Target, acetyl-CoA carboxylase biotin carboxyl carrier protein subunit (bacterial): MGNLVSPLAGNVWKINVSVGDVVEMDDEVIILEALKMETPIYASDAGTVVKIAVKEGESVSEDQVLVVIE

Starting antibody Fv, numbered sequentially along each chain (H: heavy, L: light; target residues are unprefixed): VH: QVQLQESGPGLVAPSQSLSITCTVSGFSLTRRNVNWVRQPPGKGLEWLGMIDKDGDASYNSALKSRLSISKDNSKSQVFLKMNSLHTDDTARYYCARKIQGALAYWGQGTTLTVSS VL: DIVLTQSPASLSASVGETVTITCRASGNIFKMLAWYQQKQGKSPQLLVYSASKLEDGVPSRFSGSGSGTQYSLKINSLQPEDFGSYYCQHSLGYPYTFGGGTKLEIK

Predicted starting complex, target first:
């Protein structure tokens, strides 16, 4: 169980998951746009997506919770 | 267990095209990206490109006009194609799978020699 | 594109010494940096990912550190099997790039 947080400030470019999806380690959960690059944010452990705390197009800060996986 | 294996023609004449196949096992191409890296003899590693789970590719900026990466998910194969070969393209070509952005799994590589 | 500058390009050291290899990025890569070891004629092998996390099976004498644009790989108590080439690589986003490499030779 854990929060997937943003490692940097950026904009949510793409959300690759929906609530209820089962993810595996290294699945690309969210893609951010930061510093003119698309930065994938990976699941660190297997689990089920229970919450998506952001929307595509949203600006996020470093350490902001993006997705909750249990 | 994750394995990648490259296969290619070995020797190709200048101006011809290259096609190298990466056959993968232990993971699905519908869930994971595959990267291509080359290394000319005695030189460093050069990232060539990748293909993502959705079939979208990204390429080395200097080589993108000559590169094409595609895949066949059902055959667990990724294809690297390079046009207009010249002798500077002589290298060992690797495919690799990343974990957390790091290339954790590498094939053993296949050598391409471009020579007339 | 992010450019990675490794230094030194080559380095000689004796068994038992401690060495440090550096990698400077042309922009902040937020610890999205990996280190590889490559022995002559072999595929590269991952040593460190996320700047400081040791890949399973890698001896604890290897360590990575750094943040922002400055990163280092440290090898304590060099062993004969540590000779070879070392590369850094960023994964901030595509395209990925490698540093130019550091060749580590026995003195």
């Amino acid at each position: 169980m854990g929060n997937l947080v943003s490692p940097l400030a950026g904009n949510v470019w793409k959300i690759n998951v929906s609530v209820g999806d089962v993810v595996e380690m290294d699945d690309e959960v969210i893609i951010l746009e930061a510093l003119k690059m698309e930065t994938p944010i990976y699941a660190s452990d297997a689990g089920t997506v229970v919450k998506i705390a952001v929307k595509e197009g949203e600006s996020v800060s470093e350490d902001q919770v993006l997705v909750v996986i249990e | 267990q994750v394995q990648l294996q490259e296969s290619g023609p070995g020797l190709v004449a200048p101006s011809q095209s290259l096609s190298i196949t990466c056959t993968v096992s232990g993971f699905s191409l519908t869930r994971r990206n595959v990267n291509w890296v080359r290394q000319p003899p005695g030189k460093g590693l050069e990232w060539l490109g990748m293909i993502d789970k959705d079939g979208d590719a990204s390429y080395n900026s200097a080589l993108k006009s000559r590169l094409s990466i595609s895949k066949d998910n059902s055959k667990s194969q990724v294809f690297l194609k390079m046009n207009s070969l010249h002798t500077d393209d002589t290298a060992r070509y690797y495919c690799a799978r990343k974990i957390q952005g790091a290339l954790a799994y590498w094939g053993q590589g296949t050598t391409l020699t471009v020579s007339s | 594109d992010i450019v990675l500058t490794q230094s030194p390009a080559s380095l000689s050291a004796s068994v038992g010494e401690t060495v440090t290899i550096t990698c400077r990025a042309s922009g902040n890569i937020f610890k999205m940096l990996a280190w590889y070891q490559q022995k002559q004629g072999k595929s590269p092998q991952l040593l460190v990912y996320s700047a400081s996390k040791l890949e399973d099976g890698v001896p604890s004498r290897f360590s990575g550190s750094g943040s922002g644009t400055q990163y280092s790989l440290k090898i304590n108590s060099l062993q004969p099997e540590d000779f070879g080439s070392y590369y850094c690589q960023h994964s901030l986003g595509y395209p990925y790039t490698f540093g130019g490499g550091t060749k580590l030779e026995i003195k």

All structures and binding effects here are model predictions, untested by experiment.

## Step 1: H:33 and L:92

Substituting N to I at position H:33 and L to P at position L:92 is predicted to be severely damaging. In the starting design, H:N33 in CDR-H1 hydrogen-bonds to E28, while L:L92 in CDR-L3 packs against M37 and makes a backbone hydrogen bond to T39. The variant cannot be placed reliably on the target. Isoleucine lacks a polar side chain and proline constrains the backbone, so either could be responsible.

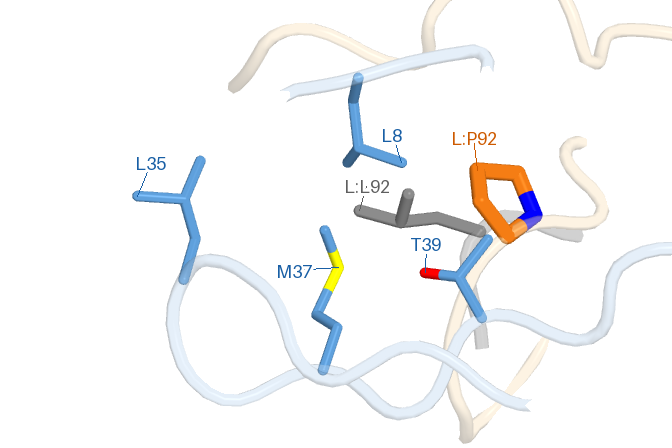
L to P at L:92 near L8, L35, M37 and T39, with the old side chain gray, the new one orange and target residues blue. Each close-up shows one of several predicted models, with close polar atoms joined by dashes; the text follows the consensus of the predictions, so the two can differ.

## Step 2: H:31, H:32, H:98 and L:93

Together, R to K at positions H:31 and H:32, K to E at H:98 and G to S at L:93 are expected to hurt badly. Both CDR-H1 arginines form salt bridges with E24 and D27, H:K98 in CDR-H3 pairs with E28, and L:G93 only grazes M37 and E38. No dependable pose remains. Placing glutamate against this acidic surface is a plausible cause, though it is not isolated.

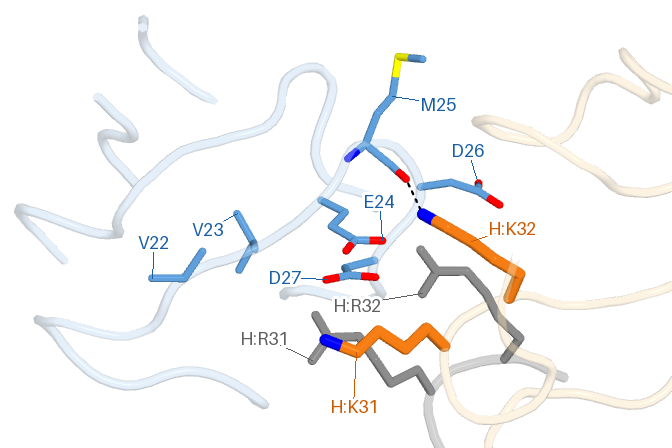
R to K at H:31 and H:32, beside E24, M25, D26 and D27.

## Step 3: H:56 and H:99

D to K at position H:56 with I to F at H:99 is predicted to be advantageous. Position H:56 in CDR-H2 makes no lasting contact before or after, although a positive charge may suit the acidic target. In CDR-H3, H:I99 merely brushes D26, whereas the larger phenylalanine packs against M25 and D26. H:K98 loses its salt bridge to E28, but the pair is carried forward as the working design.

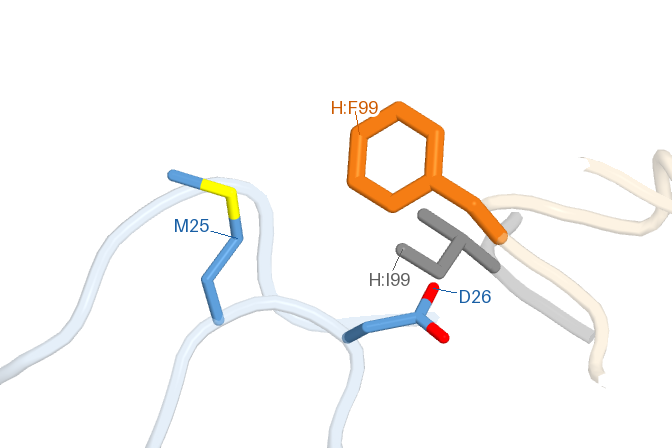
I to F at H:99, beside M25 and D26.

## Step 4: H:99 and L:94

The model expects F to L at position H:99 plus Y to F at L:94 to hurt. Leucine keeps the D26 contact but loses M25, and L:94 in CDR-L3 stops grazing E38. H:N33 releases E28, and H:R97 replaces H:K98 as the salt-bridge partner of D26. Reduced packing or the missing hydroxyl could contribute, and neither substitution is kept.

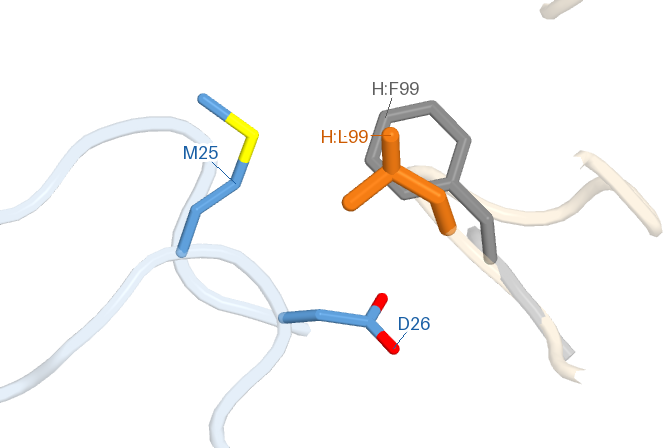
F to L at H:99, beside M25 and D26.

## Step 5: L:30

On its own, F to L at position L:30 is predicted to be highly damaging. This CDR-L1 phenylalanine rests on the target's L8 and L35, and with leucine the model finds no convincing placement. Hydrophobicity alone seems insufficient here; a flat ring may matter.

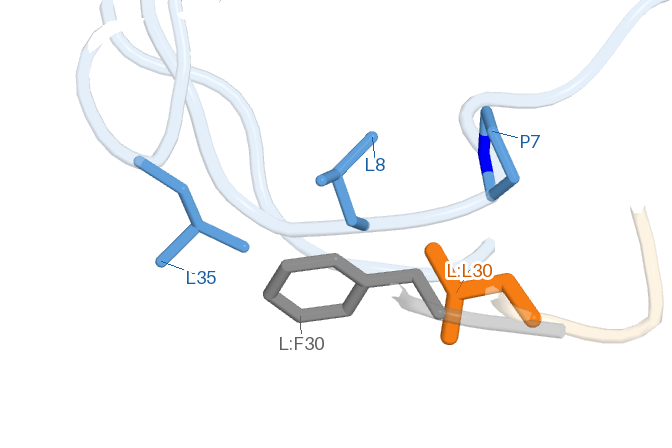
F to L at L:30, near P7, L8 and L35.

## Step 6: L:92

L to H at position L:92 is expected to hurt greatly. Leucine supplies packing on M37 and a backbone hydrogen bond to T39, while the histidine variant has no trustworthy pose. A rigid, polar ring probably fits this greasy patch poorly.

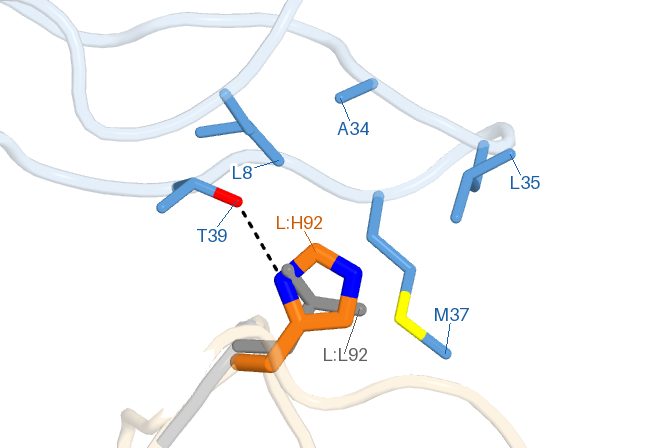
L to H at L:92, near L8, A34, L35, M37 and T39.

## Step 7: H:98

K to R at position H:98 is expected to help. Like the lysine in the working design, arginine forms a salt bridge with D26 and packs against Y42. Hydrogen bonds from H:N33 to E28 and from H:Q100 to D26 and A43 disappear, so the contacts do not explain the gain. The broad, flat guanidinium group may simply suit a carboxylate and an aromatic neighbor better. Arginine joins the working design.

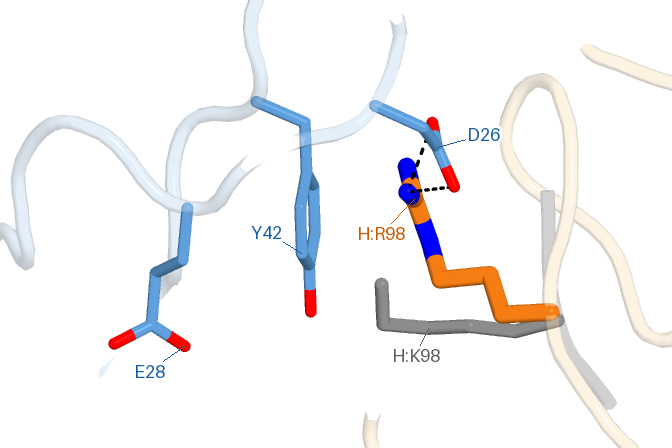
K to R at H:98, near D26, E28 and Y42.

## Step 8: H:98 and L:92

Combining R to Y at position H:98 with L to I at L:92 is predicted to be very damaging. Tyrosine still lies against Y42 but cannot form the D26 salt bridge, and isoleucine preserves leucine's contacts. H:R97 takes up D26 and H:Q100 regains its hydrogen bonds, without rescuing the design. The lost charge is the likelier cause, though isoleucine's different branching may contribute.

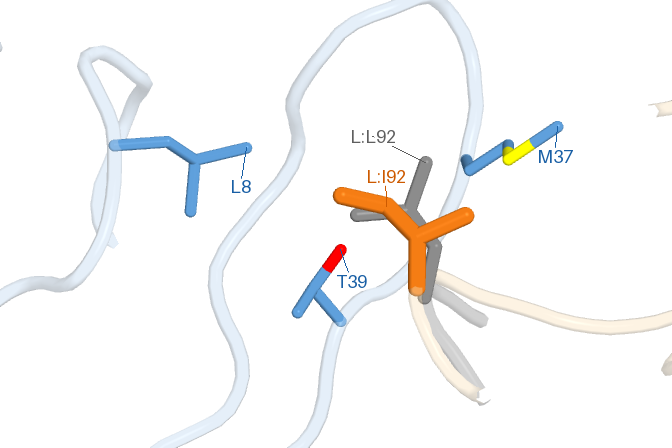
L to I at L:92, beside L8, M37 and T39.

## Step 9: H:53 and H:57

K to F at position H:53 and A to T at H:57, both in CDR-H2, are predicted to be tolerated, with essentially no change. H:K53 only skims N16 and E28; phenylalanine packs against E28, and H:57 stays out of contact. Extra packing on a charged residue apparently offers little, and the working design stands.

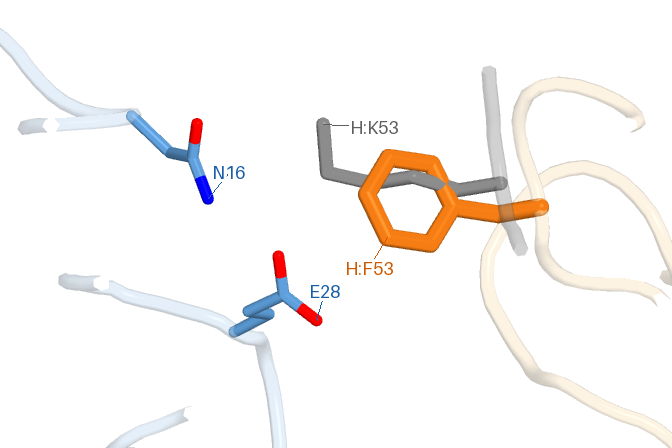
K to F at H:53, near N16 and E28.

## Step 10: H:33, H:58, H:99 and H:102

N to D at position H:33, S to A at H:58, F to L at H:99 and A to G at H:102 are collectively predicted to be advantageous. H:33 gives up faint contacts with E28 and Y42, while H:58 in CDR-H2 and H:102 in CDR-H3 have no persistent partners. H:L99 packs against M25 but not D26, and H:Q100 recovers hydrogen bonds to D26 and the A43 backbone.

That recovery may underlie the gain, but no single substitution can be credited. Leucine at H:99 also appeared in step 4, so its value may depend on its surroundings. All four are carried forward.

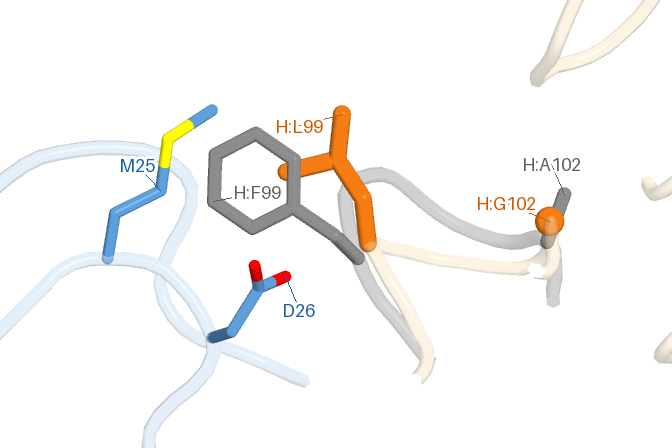
F to L at H:99 and A to G at H:102, shown with M25 and D26.

## Step 11: H:31, H:53, L:93 and L:94

R to S at position H:31, K to V at H:53, G to S at L:93 and Y to K at L:94 are expected to hurt severely. The resulting pose is too uncertain to interpret. Serine cannot reproduce the salt bridges from H:R31 to E24 and D27, making it the leading suspect, since the other replaced residues touch the target only lightly.

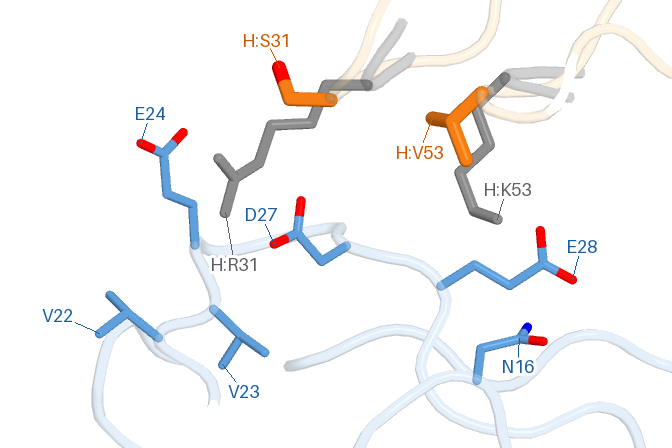
R to S at H:31 and K to V at H:53, near N16, E24, D27 and E28.

## Step 12: H:32 and L:92

The prediction for R to L at position H:32 with L to M at L:92 is strongly damaging. H:L32 still packs against D26 but loses the salt bridges to E24 and D27 and the hydrogen bond to the M25 backbone. L:M92 retains leucine's contacts and adds L8. H:R98 also cedes its D26 salt bridge to H:R97. The lost polar network probably outweighs the added packing.

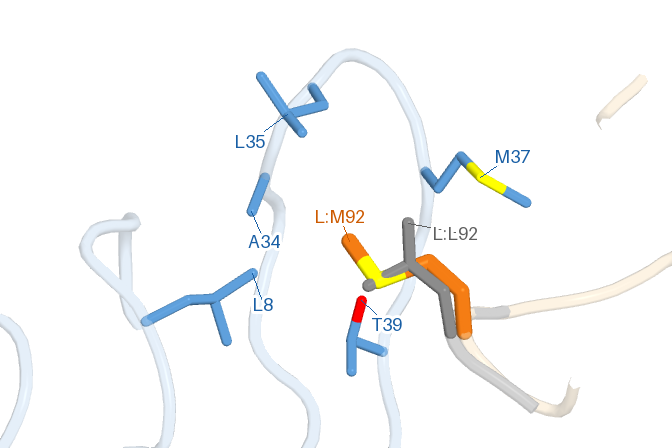
L to M at L:92, near L8, A34, L35, M37 and T39.

## Step 13: H:32 and L:94

R to K at position H:32 alongside Y to I at L:94 is expected to hurt considerably. Lysine holds D27 and the M25 backbone but loses E24, while L:I94 gains a backbone hydrogen bond with E38. H:D33 and H:D52 now sit close to the like-charged E28, and H:Q100 loses hydrogen bonds. Charge alone may not suffice at H:32, where arginine's forked tip can span both acids.

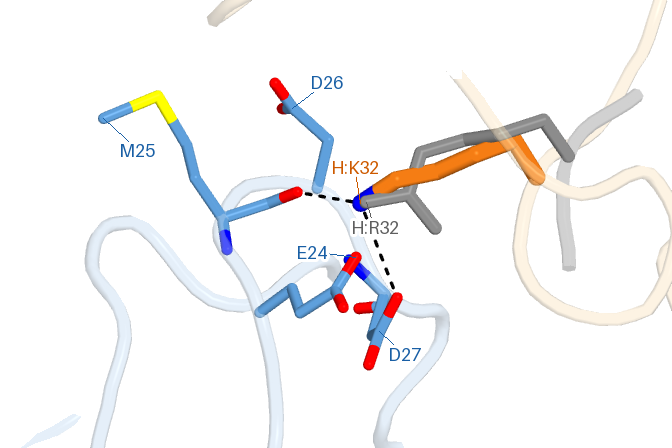
R to K at H:32, beside E24, M25, D26 and D27.

## Step 14: H:98 and L:93

Introducing R to E at position H:98 and G to A at L:93 is predicted to be deeply damaging. No reliable pose emerges. Glutamate would be expected to repel D26, the arginine's partner, though even alanine could strain a loop that depends on glycine.

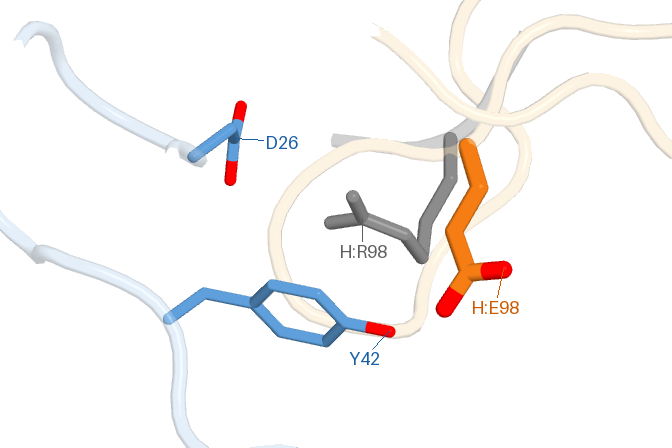
R to E at H:98 near D26 and Y42, with the variant overlaid on the earlier design's pose.

## Step 15: H:98, H:100, L:28 and L:94

R to Y at position H:98, Q to G at H:100, N to D at L:28 and Y to K at L:94 are expected to hurt sharply. The model cannot settle on a placement. The CDR-H3 substitutions remove side chains that engage D26 and the A43 backbone, which probably matters more than the glancing contacts of L:N28 in CDR-L1 and L:Y94.

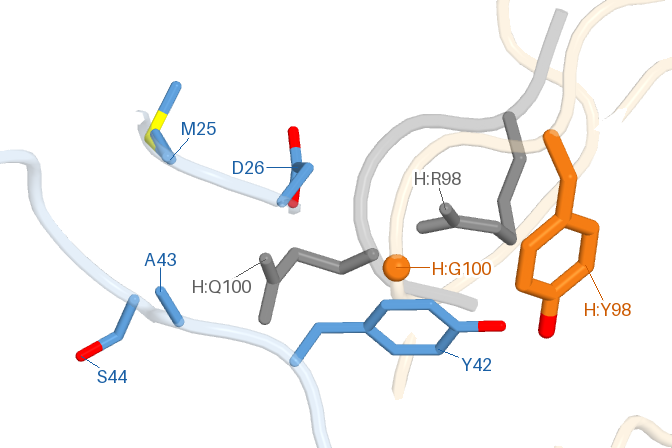
Q to G at H:100 and R to Y at H:98, near M25, D26, Y42 and A43.

## Step 16: L:30 and L:96

F to H at position L:30 with Y to T at L:96 is expected to help. Histidine keeps the packing on L8 but loses L35, and L:96 in CDR-L3 gives up a slight contact with Y42. In CDR-H2, H:D54 gains a salt bridge to K14, although it and H:D52 lie near E28.

Contacts are mixed, with packing also lost at H:L99 and L:M32, and neither substitution is isolated. Unlike leucine in step 5, histidine preserves a flat ring. Both are kept.

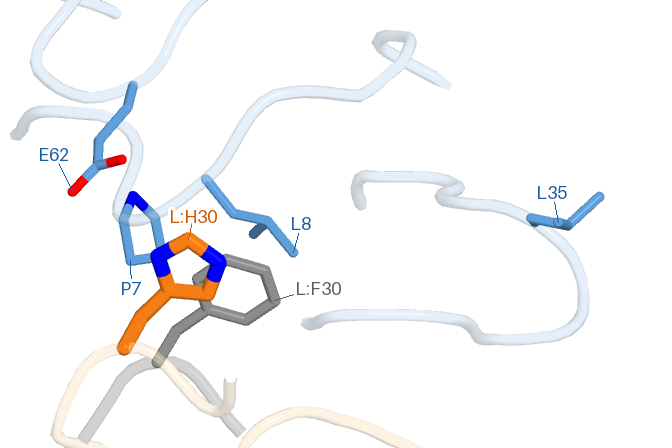
F to H at L:30, near P7, L8, L35 and E62.

## What the predictions favor

The best design overall comes from step 16 and is predicted to be far better than the start, with a confidently modelled interface: VH: QVQLQESGPGLVAPSQSLSITCTVSGFSLTRRDVNWVRQPPGKGLEWLGMIDKDGKAAYNSALKSRLSISKDNSKSQVFLKMNSLHTDDTARYYCARRLQGGLAYWGQGTTLTVSS VL: DIVLTQSPASLSASVGETVTITCRASGNIHKMLAWYQQKQGKSPQLLVYSASKLEDGVPSRFSGSGSGTQYSLKINSLQPEDFGSYYCQHSLGYPTTFGGGTKLEIK

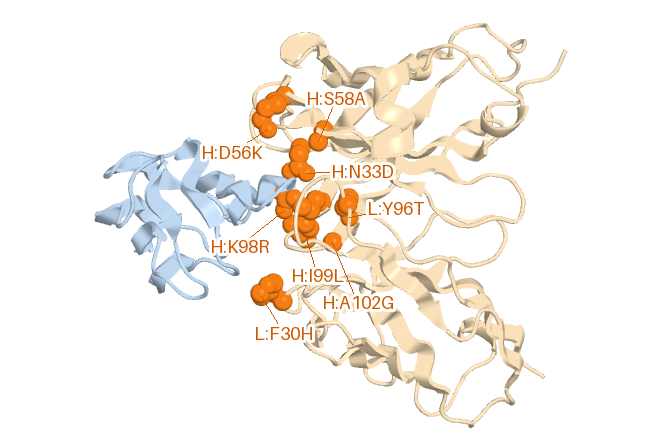
The final complex, with the target pale blue, the binder pale orange and side chains that differ from the start as orange spheres.

The predictions favor arginines facing the acidic E24–D27 loop: H:R31 and H:R32 for E24 and D27, and H:R98 for D26 and the neighboring Y42. Only the preference at H:98 is isolated by a single substitution. H:Q100 adds hydrogen bonding to D26, and in the final model H:K56 pairs with E38 and H:D54 with K14.

On the hydrophobic patch around P7, L8 and M37, they favor a flat ring at L:30 and leucine at L:92, whose backbone also bonds to T39. Positions H:53 and H:57 appear more permissive.

Avoid leucine at L:30 and histidine at L:92, each predicted to be highly damaging alone. Be wary of replacing the CDR-H1 arginines, removing the positive charge at H:98 or changing L:G93 or L:Y94: every such variant is predicted to be worse, though always in combination with other substitutions.